Student: Which surface of the target, a winged helix-turn-helix domain-containing protein, does this antibody Fv cover?

The target sequence: MEFIKPRRKITYKERIQQIGELLNKYGEVSQIDLFKKWQITPHYIRTLLLYAKQVYTYAEYDEENGVLYIPERKQKGEASNE

The starting heavy and light chains: VH: EVQLQESGPSLVKPSQTLSLTCSVTGDSITDGFWSWIRKFPGNKLEYMGYILFFGDTYYHPSLKSRISITRDTSKNQHYLQLSSVTTEDTATYYCANTDEGYWGEGTLVTVSA VL: DIVLTQSPATLSVTPGDSVSLSCRASQSVEPFLHWYQQKSHESPRLLIKYATFLESGIPSRFSGSGSGTDFTLSINSVETEDFGMYFCQQVSSKVLTFGGGTKLEIK

Here is the predicted structure of the unmutated complex.
């Protein structure tokens, strides 16, 4: 029998902060990646991304692909270490 | 430890409003999403709707004209109101946070003349 | 609305048999499909998240598979505690829906 994992519950404020960290590091953050990271309902993730867009005003939201991104970095198609 | 407990009347007359309360202990309802789900006679489940952390609500389209999910964050409670009930609304009603796996025990509500 | 069609409606088996339960969606929901078990007089219990991921505490005889619109819950060597209702649920859209359920019963 596997234990229920002991990970501390993540608050919505912490989720918004983590979205910002991923957004700034990689230039984008997707609904699919967050769903794999958090294992919560995609619609809740979508709501968090929309609120994150209001917090991180330099970002835009691609509704079709479920991606929050920084437009100046979209041309490269990936996060750059440079 | 998180506990969810449904409360409200077990018998409601047709055309009245069904009102249920979900009392939550051990977690804040201002975080995550909180749902109402019902199980009909014959073992069919319906996801009625949910309320998210800033109070946004989402409802099953078949219920949209009759359902309201609200909350009182000071009491850590969320509420279901279903207006204009008929005998087809007879079901066991559950409150839940399905992302976290939290479920109430369910409460049977019978709609009868 | 995304409609989930589960088949069969009832599946009668002897303990020890292996079984597969089907869930078909009216449009692609991959991977946003969950499986629940509900025994008599109990609340639903999440078994499988996101088509294939076994929830913590669920026996390894349960597994999920499928893609696009066609999903399967498999139970290797059914045990007596496994009898009950099984529901699939899609979480792809903002309107969440359940399938009609499959009753797993003792033959």
């Amino acid at each position: 029998m596997e234990f229920i994992k002991p990970r501390r519950k993540i608050t919505y404020k912490e989720r918004i902060q983590q979205i910002g960290e991923l957004l700034n590091k990689y230039g984008e953050v997707s609904q699919i990646d967050l769903f794999k990271k958090w294992q919560i309902t995609p619609h809740y993730i979508r709501t968090l991304l929309l609120y994150a867009k209001q917090v991180y005003t330099y970002a835009e939201y691609d509704e079709e692909n479920g991606v929050l991104y920084i437009p100046e970095r979209k041309q490269k198609g990936e996060a750059s270490n440079e | 430890e998180v506990q969810l407990q449904e409360s409200g009347p077990s018998l409601v007359k047709p055309s009245q409003t069904l009102s249920l309360t979900c009392s939550v202990t051990g977690d804040s309802i201002t975080d995550g999403f909180w749902s109402w789900i019902r199980k009909f006679p014959g073992n069919k489940l319906e996801y009625m709707g949910y309320i998210l952390f800033f109070g946004d609500t989402y409802y099953h389209p078949s219920l949209k004209s009759r359902i309201s999910i609200t909350r009182d964050t000071s009491k850590n409670q969320h509420y279901l109101q279903l207006s204009s009930v008929t005998t087809e609304d007879t079901a066991t009603y559950y409150c839940a946070n399905t992302d976290e796996g939290y479920w109430g025990e369910g409460t049977l509500v019978t709609v009868s003349a | 609305d995304i409609v989930l069609t589960q088949s069969p409606a009832t599946l009668s088996v002897t303990p020890g048999d292996s079984v597969s339960l089907s869930c078909r969606a009216s449009q692609s929901v991959e991977p946003f499909l969950h499986w629940y078990q509900q025994k008599s007089h109990e609340s639903p219990r999440l078994l499988i998240k996101y088509a294939t991921f076994l929830e913590s505490g669920i026996p390894s005889r349960f597994s999920g598979s499928g893609s696009g619109t066609d999903f399967t819950l498999s139970i290797n060597s059914v045990e007596t505690e496994d009898f009950g209702m099984y529901f699939c649920q899609q979480v792809s859209s903002k309107v969440l829906t359940f399938g009609g359920g499959t009753k797993l019963e003792i033959k």

Tutor: It covers helical residues, including target Y12, F35, P42, H43, Y44, T47, L48 and Y51, and loop residues around K9 and T41. Numbering is sequential along each chain. Every structure and binding verdict here comes from computation, not experiment.

Student: The starting design is our first reference. What is your best estimate for heavy E100R with light Y50F?

Tutor: Binding weakens, by this estimate, and the variant has no reliable pose. Light Y50 in CDR-L2 hydrogen-bonds to the backbone of target Q39 and I40, which phenylalanine's side chain cannot do. Heavy E100 lies near target K9 and R15, which could repel arginine. Either change might be responsible.

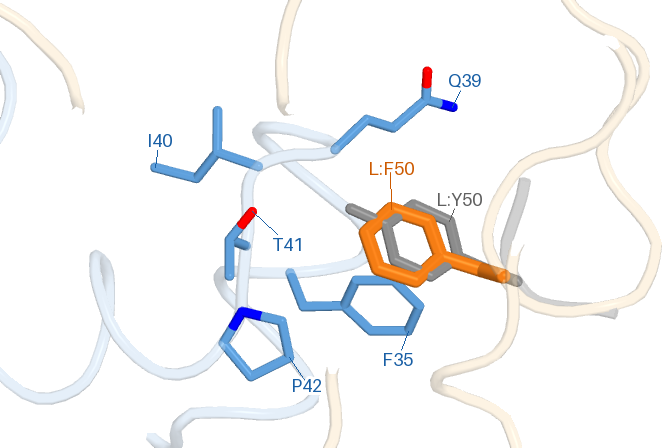
Light Y50F, laid onto the earlier pose near target F35, Q39 and I40, with the old side chain gray, the new orange and target residues blue. The close-ups each come from a single predicted structure, whose polar contacts are dashed; the text counts only contacts that most of the models share.

Student: Would you keep or drop heavy F54Q with light F32Y?

Tutor: Keep it; predicted binding improves, making this the reference. Heavy Q54 still rests against target Y51, and light Y32 against target F35 and P42. Both add polarity while retaining contact, which may suit partly exposed sites, though neither earns separate credit.

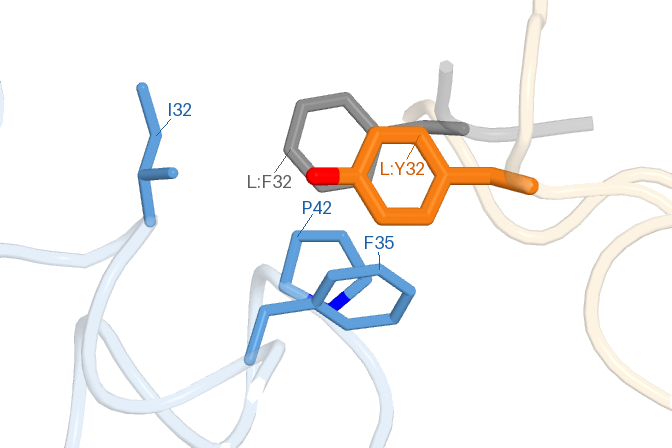
Light F32Y with target I32, F35 and P42.

Student: I only have budget for improvements. Does light F53T with light S92L qualify?

Tutor: It qualifies; predicted binding goes up, and both carry forward. Light 53 trades packing on target F3 for a slight touch on Q39, while light L92 now grazes target P42. Three hydrogen bonds to the target backbone disappear, so the contacts don't explain the gain.

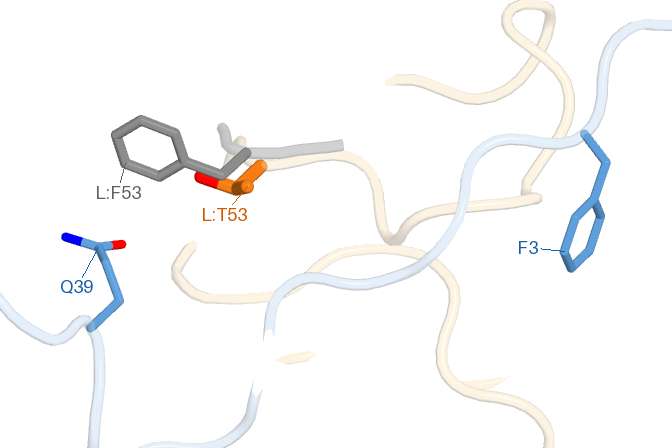
Light F53T with target F3 and Q39.

Student: Does heavy G32A with light K94R strengthen, weaken or preserve binding?

Tutor: It weakens it, by this estimate. Light R94 loses lysine's packing on target H43 and remains near the like-charged R46. Neighboring the new alanine, heavy D31 loses its hold on target Y12, perhaps because CDR-H1 needs glycine's small size or flexibility.

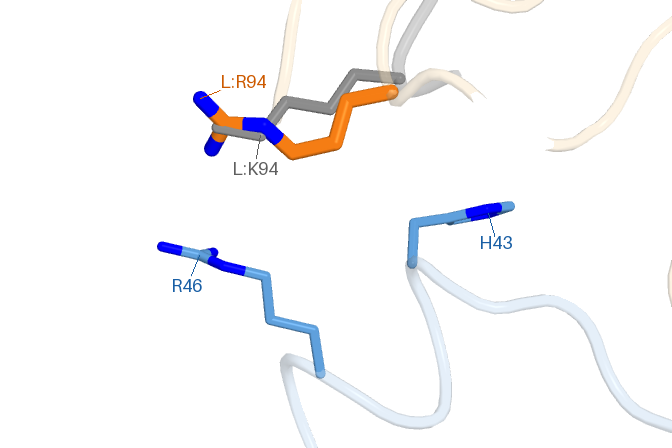
Light K94R with target H43 and R46.

Student: Keep or drop heavy F53W with heavy D99S?

Tutor: Drop it; modelled binding suffers. Tryptophan in CDR-H2 meets the same target residues as phenylalanine: Y12, Y44, T47, L48 and Y51. Serine in CDR-H3 loses aspartate's faint contacts with target I40, T41 and Y44. Either extra bulk or lost reach could matter.

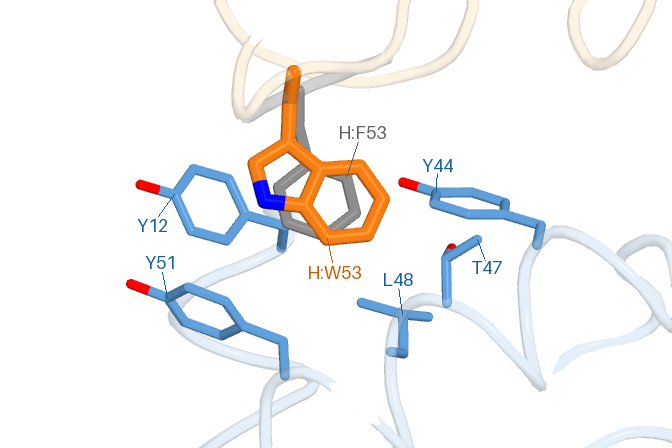
Heavy F53W with target Y12, Y44, T47, L48 and Y51.

Student: Is heavy Y58D with heavy E100D worth my budget?

Tutor: It isn't; predicted binding is about flat, so the reference stays. Heavy D100 forms a salt bridge with target K9, while heavy 58 gives up packing on target H43. The effects may cancel.

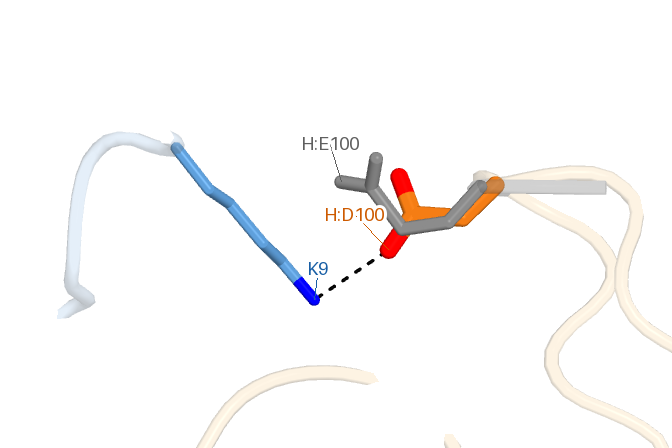
Heavy E100D with target K9.

Student: What do you estimate for heavy S28D, heavy Y50F and light Y32W together?

Tutor: Weaker predicted binding. Heavy 28 still only brushes target K9, heavy 50 still meets H43, and light 32 still meets F35 and P42. Heavy Y58 loses its packing on target H43, but that hardly identifies a culprit.

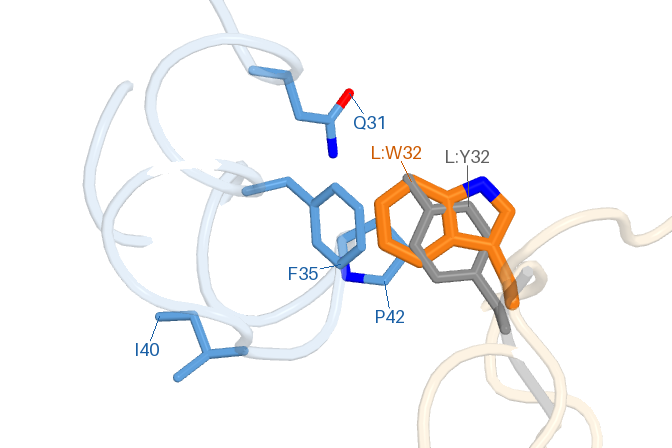
Light Y32W with target Q31, F35, I40 and P42.

Student: Would you keep heavy T98I with heavy G101A?

Tutor: Keep it; computed binding improves, giving a new reference. Neither position holds a contact with the target, before or after. Between them, however, heavy D99 now packs against target T41 and hydrogen-bonds to its side chain and backbone. The pair may steady CDR-H3, even as heavy Y58 slips off target H43.

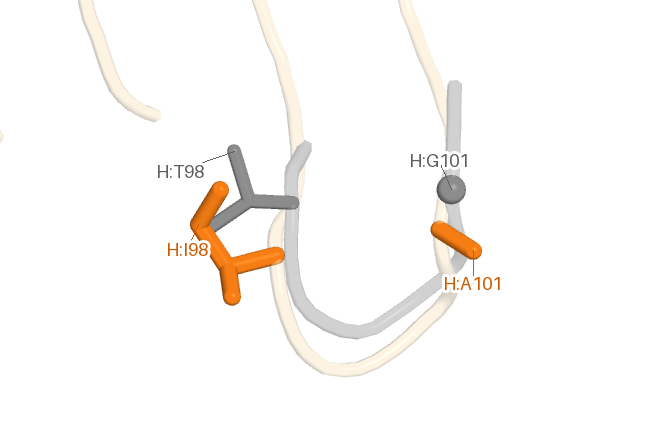
Heavy G101A and T98I, with no target residue close enough to draw.

Student: Do heavy I29V, heavy Y58D and light V95I qualify together?

Tutor: They qualify; predicted binding rises, and all three join the reference. None makes lasting target contact, and heavy 58 has already let go. Heavy F33 gains packing on target H43 and T47, while heavy G32 loses a backbone hydrogen bond to target Y44. Any benefit looks indirect.

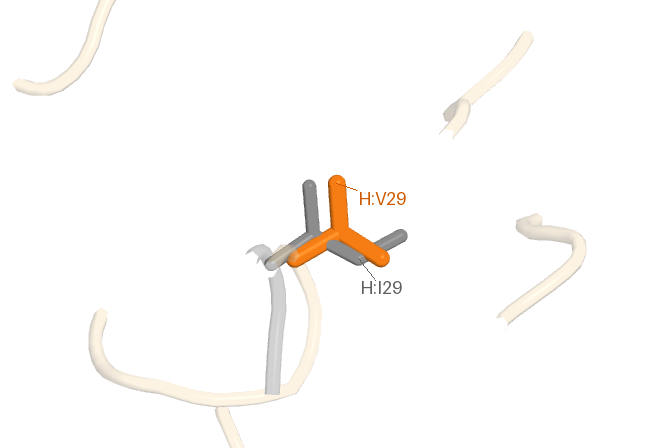
Heavy I29V, with no target residue close enough to draw.

Student: Your estimate for heavy D27E with heavy Q54I?

Tutor: Binding weakens in the prediction. Isoleucine adds target T47 to its contact with Y51, but the longer glutamate loses aspartate's salt bridge to target K9. Heavy D31 loses its bridge too, although heavy E100 gains one. I infer that placement matters as well as charge.

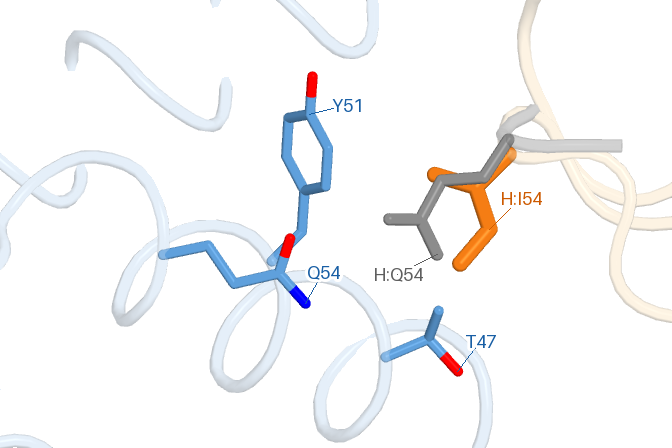
Heavy Q54I with target T47, Y51 and Q54.

Student: Keep or drop heavy F53W with light Y32I?

Tutor: Drop it; expected binding suffers. Tryptophan swaps packing on target T47 for a hydrogen bond, while heavy F33 loses target T47 and heavy Q54 loses Y51. The larger ring may crowd its neighbors. Light I32 still reaches target F35 and P42, though without an aromatic face.

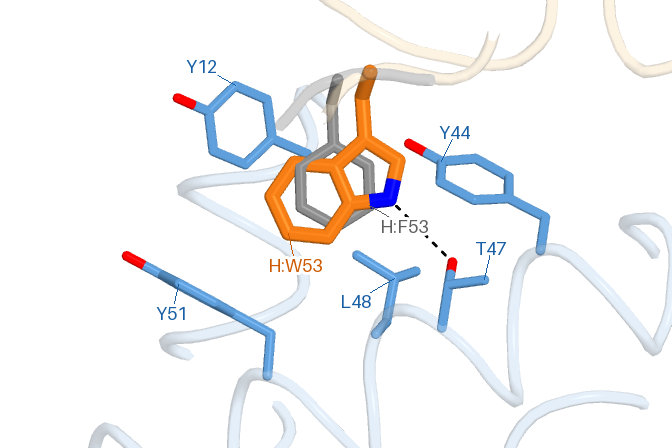
Heavy F53W with target Y12, Y44, T47, L48 and Y51.

Student: Does heavy D27R with heavy F53V make the budget?

Tutor: It doesn't; predicted binding falls sharply. Valine keeps target Y12 and Y51 but loses Y44, T47 and L48, apparently too small to span the patch. Arginine hydrogen-bonds to the backbone of target I10, but forfeits the K9 salt bridge and brings positive charge near R15.

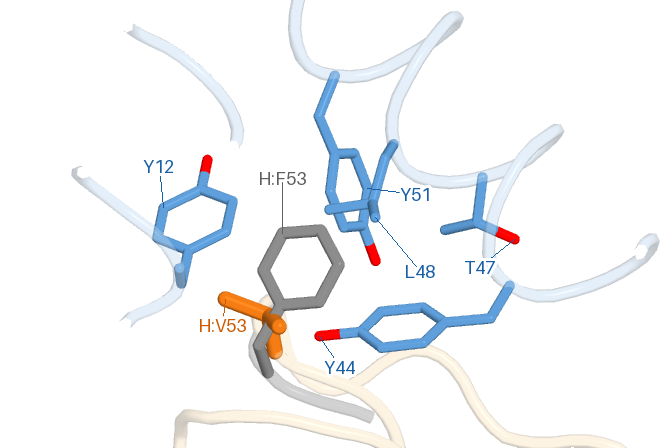
Heavy F53V with target Y12, Y44, T47, L48 and Y51.

Student: How would you estimate heavy D99N with light Y32V?

Tutor: Weaker, by this estimate. Asparagine preserves the hydrogen bonds to target T41 but loses packing on I40. Valine retains only target P42, and both it and light P31 lose target F35, suggesting that a short side chain covers this spot poorly.

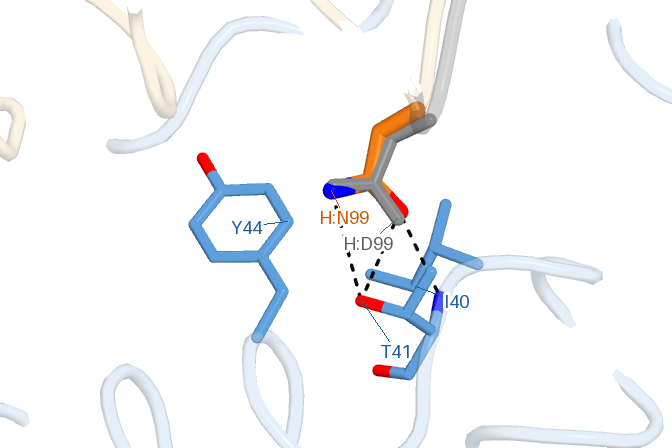
Heavy D99N with target I40, T41 and Y44.

Student: Would you keep heavy F33W with light V91T?

Tutor: Drop it; modelled binding declines. In CDR-H1, tryptophan keeps target Y44 but exchanges H43 and T47 for T41, perhaps fitting that helix less well. Light 91 meets target T41 either way, although threonine makes the contact more polar.

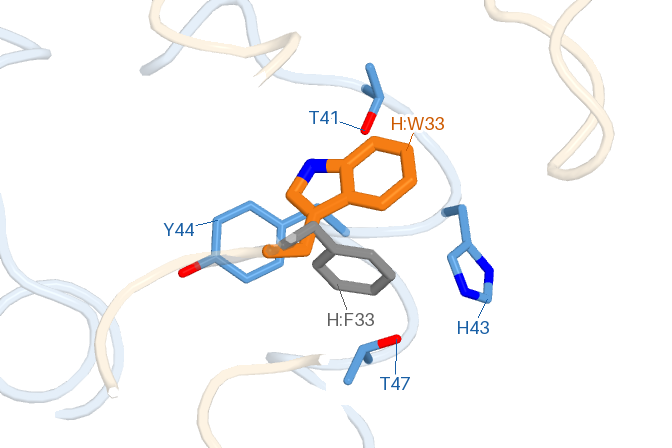
Heavy F33W with target T41, H43, Y44 and T47.

Student: Does heavy G32N with light Y32F qualify?

Tutor: It doesn't; predicted binding drops a long way, and the pose shifts. Light F32 keeps target F35 and P42 and adds I32. Heavy N32 only skims target K9 and Y44, but heavy D27 loses packing on K9, and heavy D31 loses its K9 bridge and T11 contact. As with alanine, replacing glycine may disturb CDR-H1.

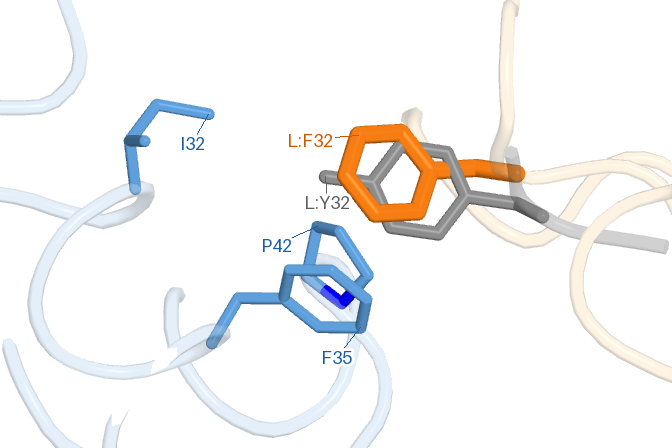
Light Y32F with target I32, F35 and P42.

Student: What is your estimate for heavy L52D with light L96H?

Tutor: Binding strengthens, by this estimate, and this becomes the reference. Heavy 52 goes from packing against target T47 to merely grazing it, and light 96 has no stable target contact in either form. The contacts leave this gain unexplained.

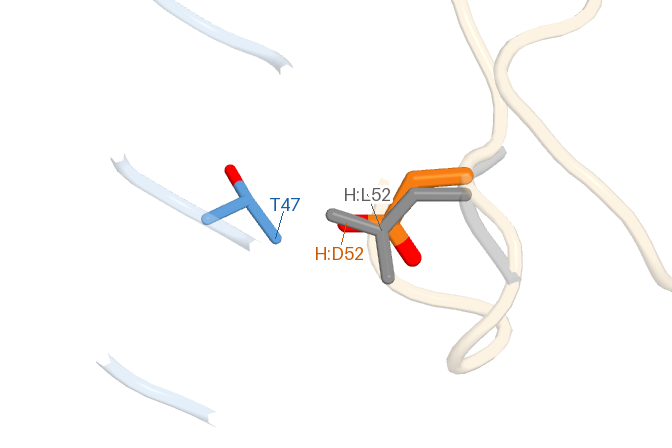
Heavy L52D with target T47.

Student: Keep or drop heavy D52N with light Y32F?

Tutor: Either way; predicted binding hardly shifts, so the reference stands. Asparagine still grazes target T47 and phenylalanine still meets F35 and P42, though heavy Q54 loses target Y51. This hints that heavy G32N drove the earlier large drop, without isolating it.

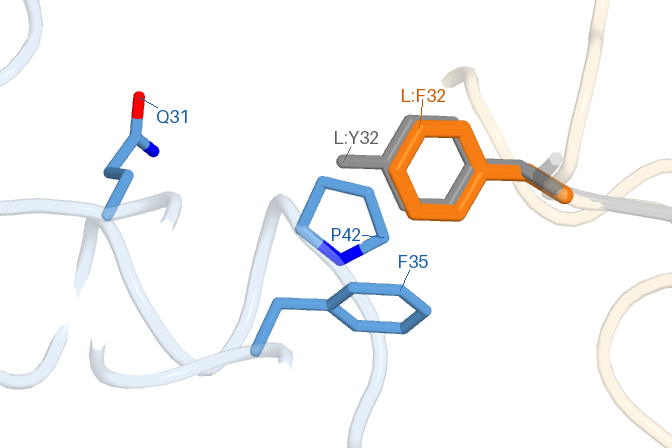
Light Y32F with target Q31, F35 and P42.

Student: Which design is best overall?

Tutor: The reference from round sixteen, predicted to bind far better than the start, with a confidently modelled interface. It carries heavy I29V, L52D, F54Q, Y58D, T98I and G101A, and light F32Y, F53T, S92L, V95I and L96H.

Its sequences: VH: EVQLQESGPSLVKPSQTLSLTCSVTGDSVTDGFWSWIRKFPGNKLEYMGYIDFQGDTDYHPSLKSRISITRDTSKNQHYLQLSSVTTEDTATYYCANIDEAYWGEGTLVTVSA VL: DIVLTQSPATLSVTPGDSVSLSCRASQSVEPYLHWYQQKSHESPRLLIKYATTLESGIPSRFSGSGSGTDFTLSINSVETEDFGMYFCQQVLSKIHTFGGGTKLEIK

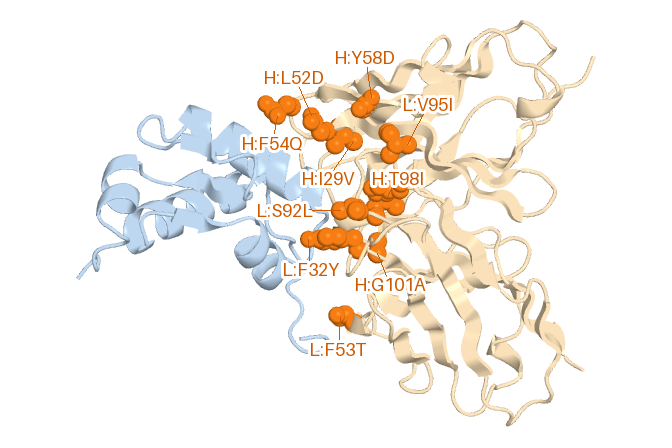
The final complex, with the target pale blue, the binder pale orange and side chains that differ from the start as orange spheres.

Student: So what does this target want from a binder?

Tutor: The predictions favor phenylalanine at heavy 53 across target Y12, Y44, T47, L48 and Y51, and at heavy 33 against H43, Y44 and T47. They favor aspartates at heavy 27 and 31 for target K9, and at heavy 99 for T41. Light 32 suits tyrosine or phenylalanine over target F35 and P42. Tyrosines at light 50 and heavy 50 supply hydrogen bonds to the target's Q39 to T41 backbone and to H43, respectively.

Since changes come in groups, individual preferences remain inferences. Still, the predictions argue against arginine near target K9 and R15, replacing heavy G32, and exchanging the aromatics at heavy 33, heavy 53 or light 32 for tryptophan, or the latter two for small aliphatic side chains.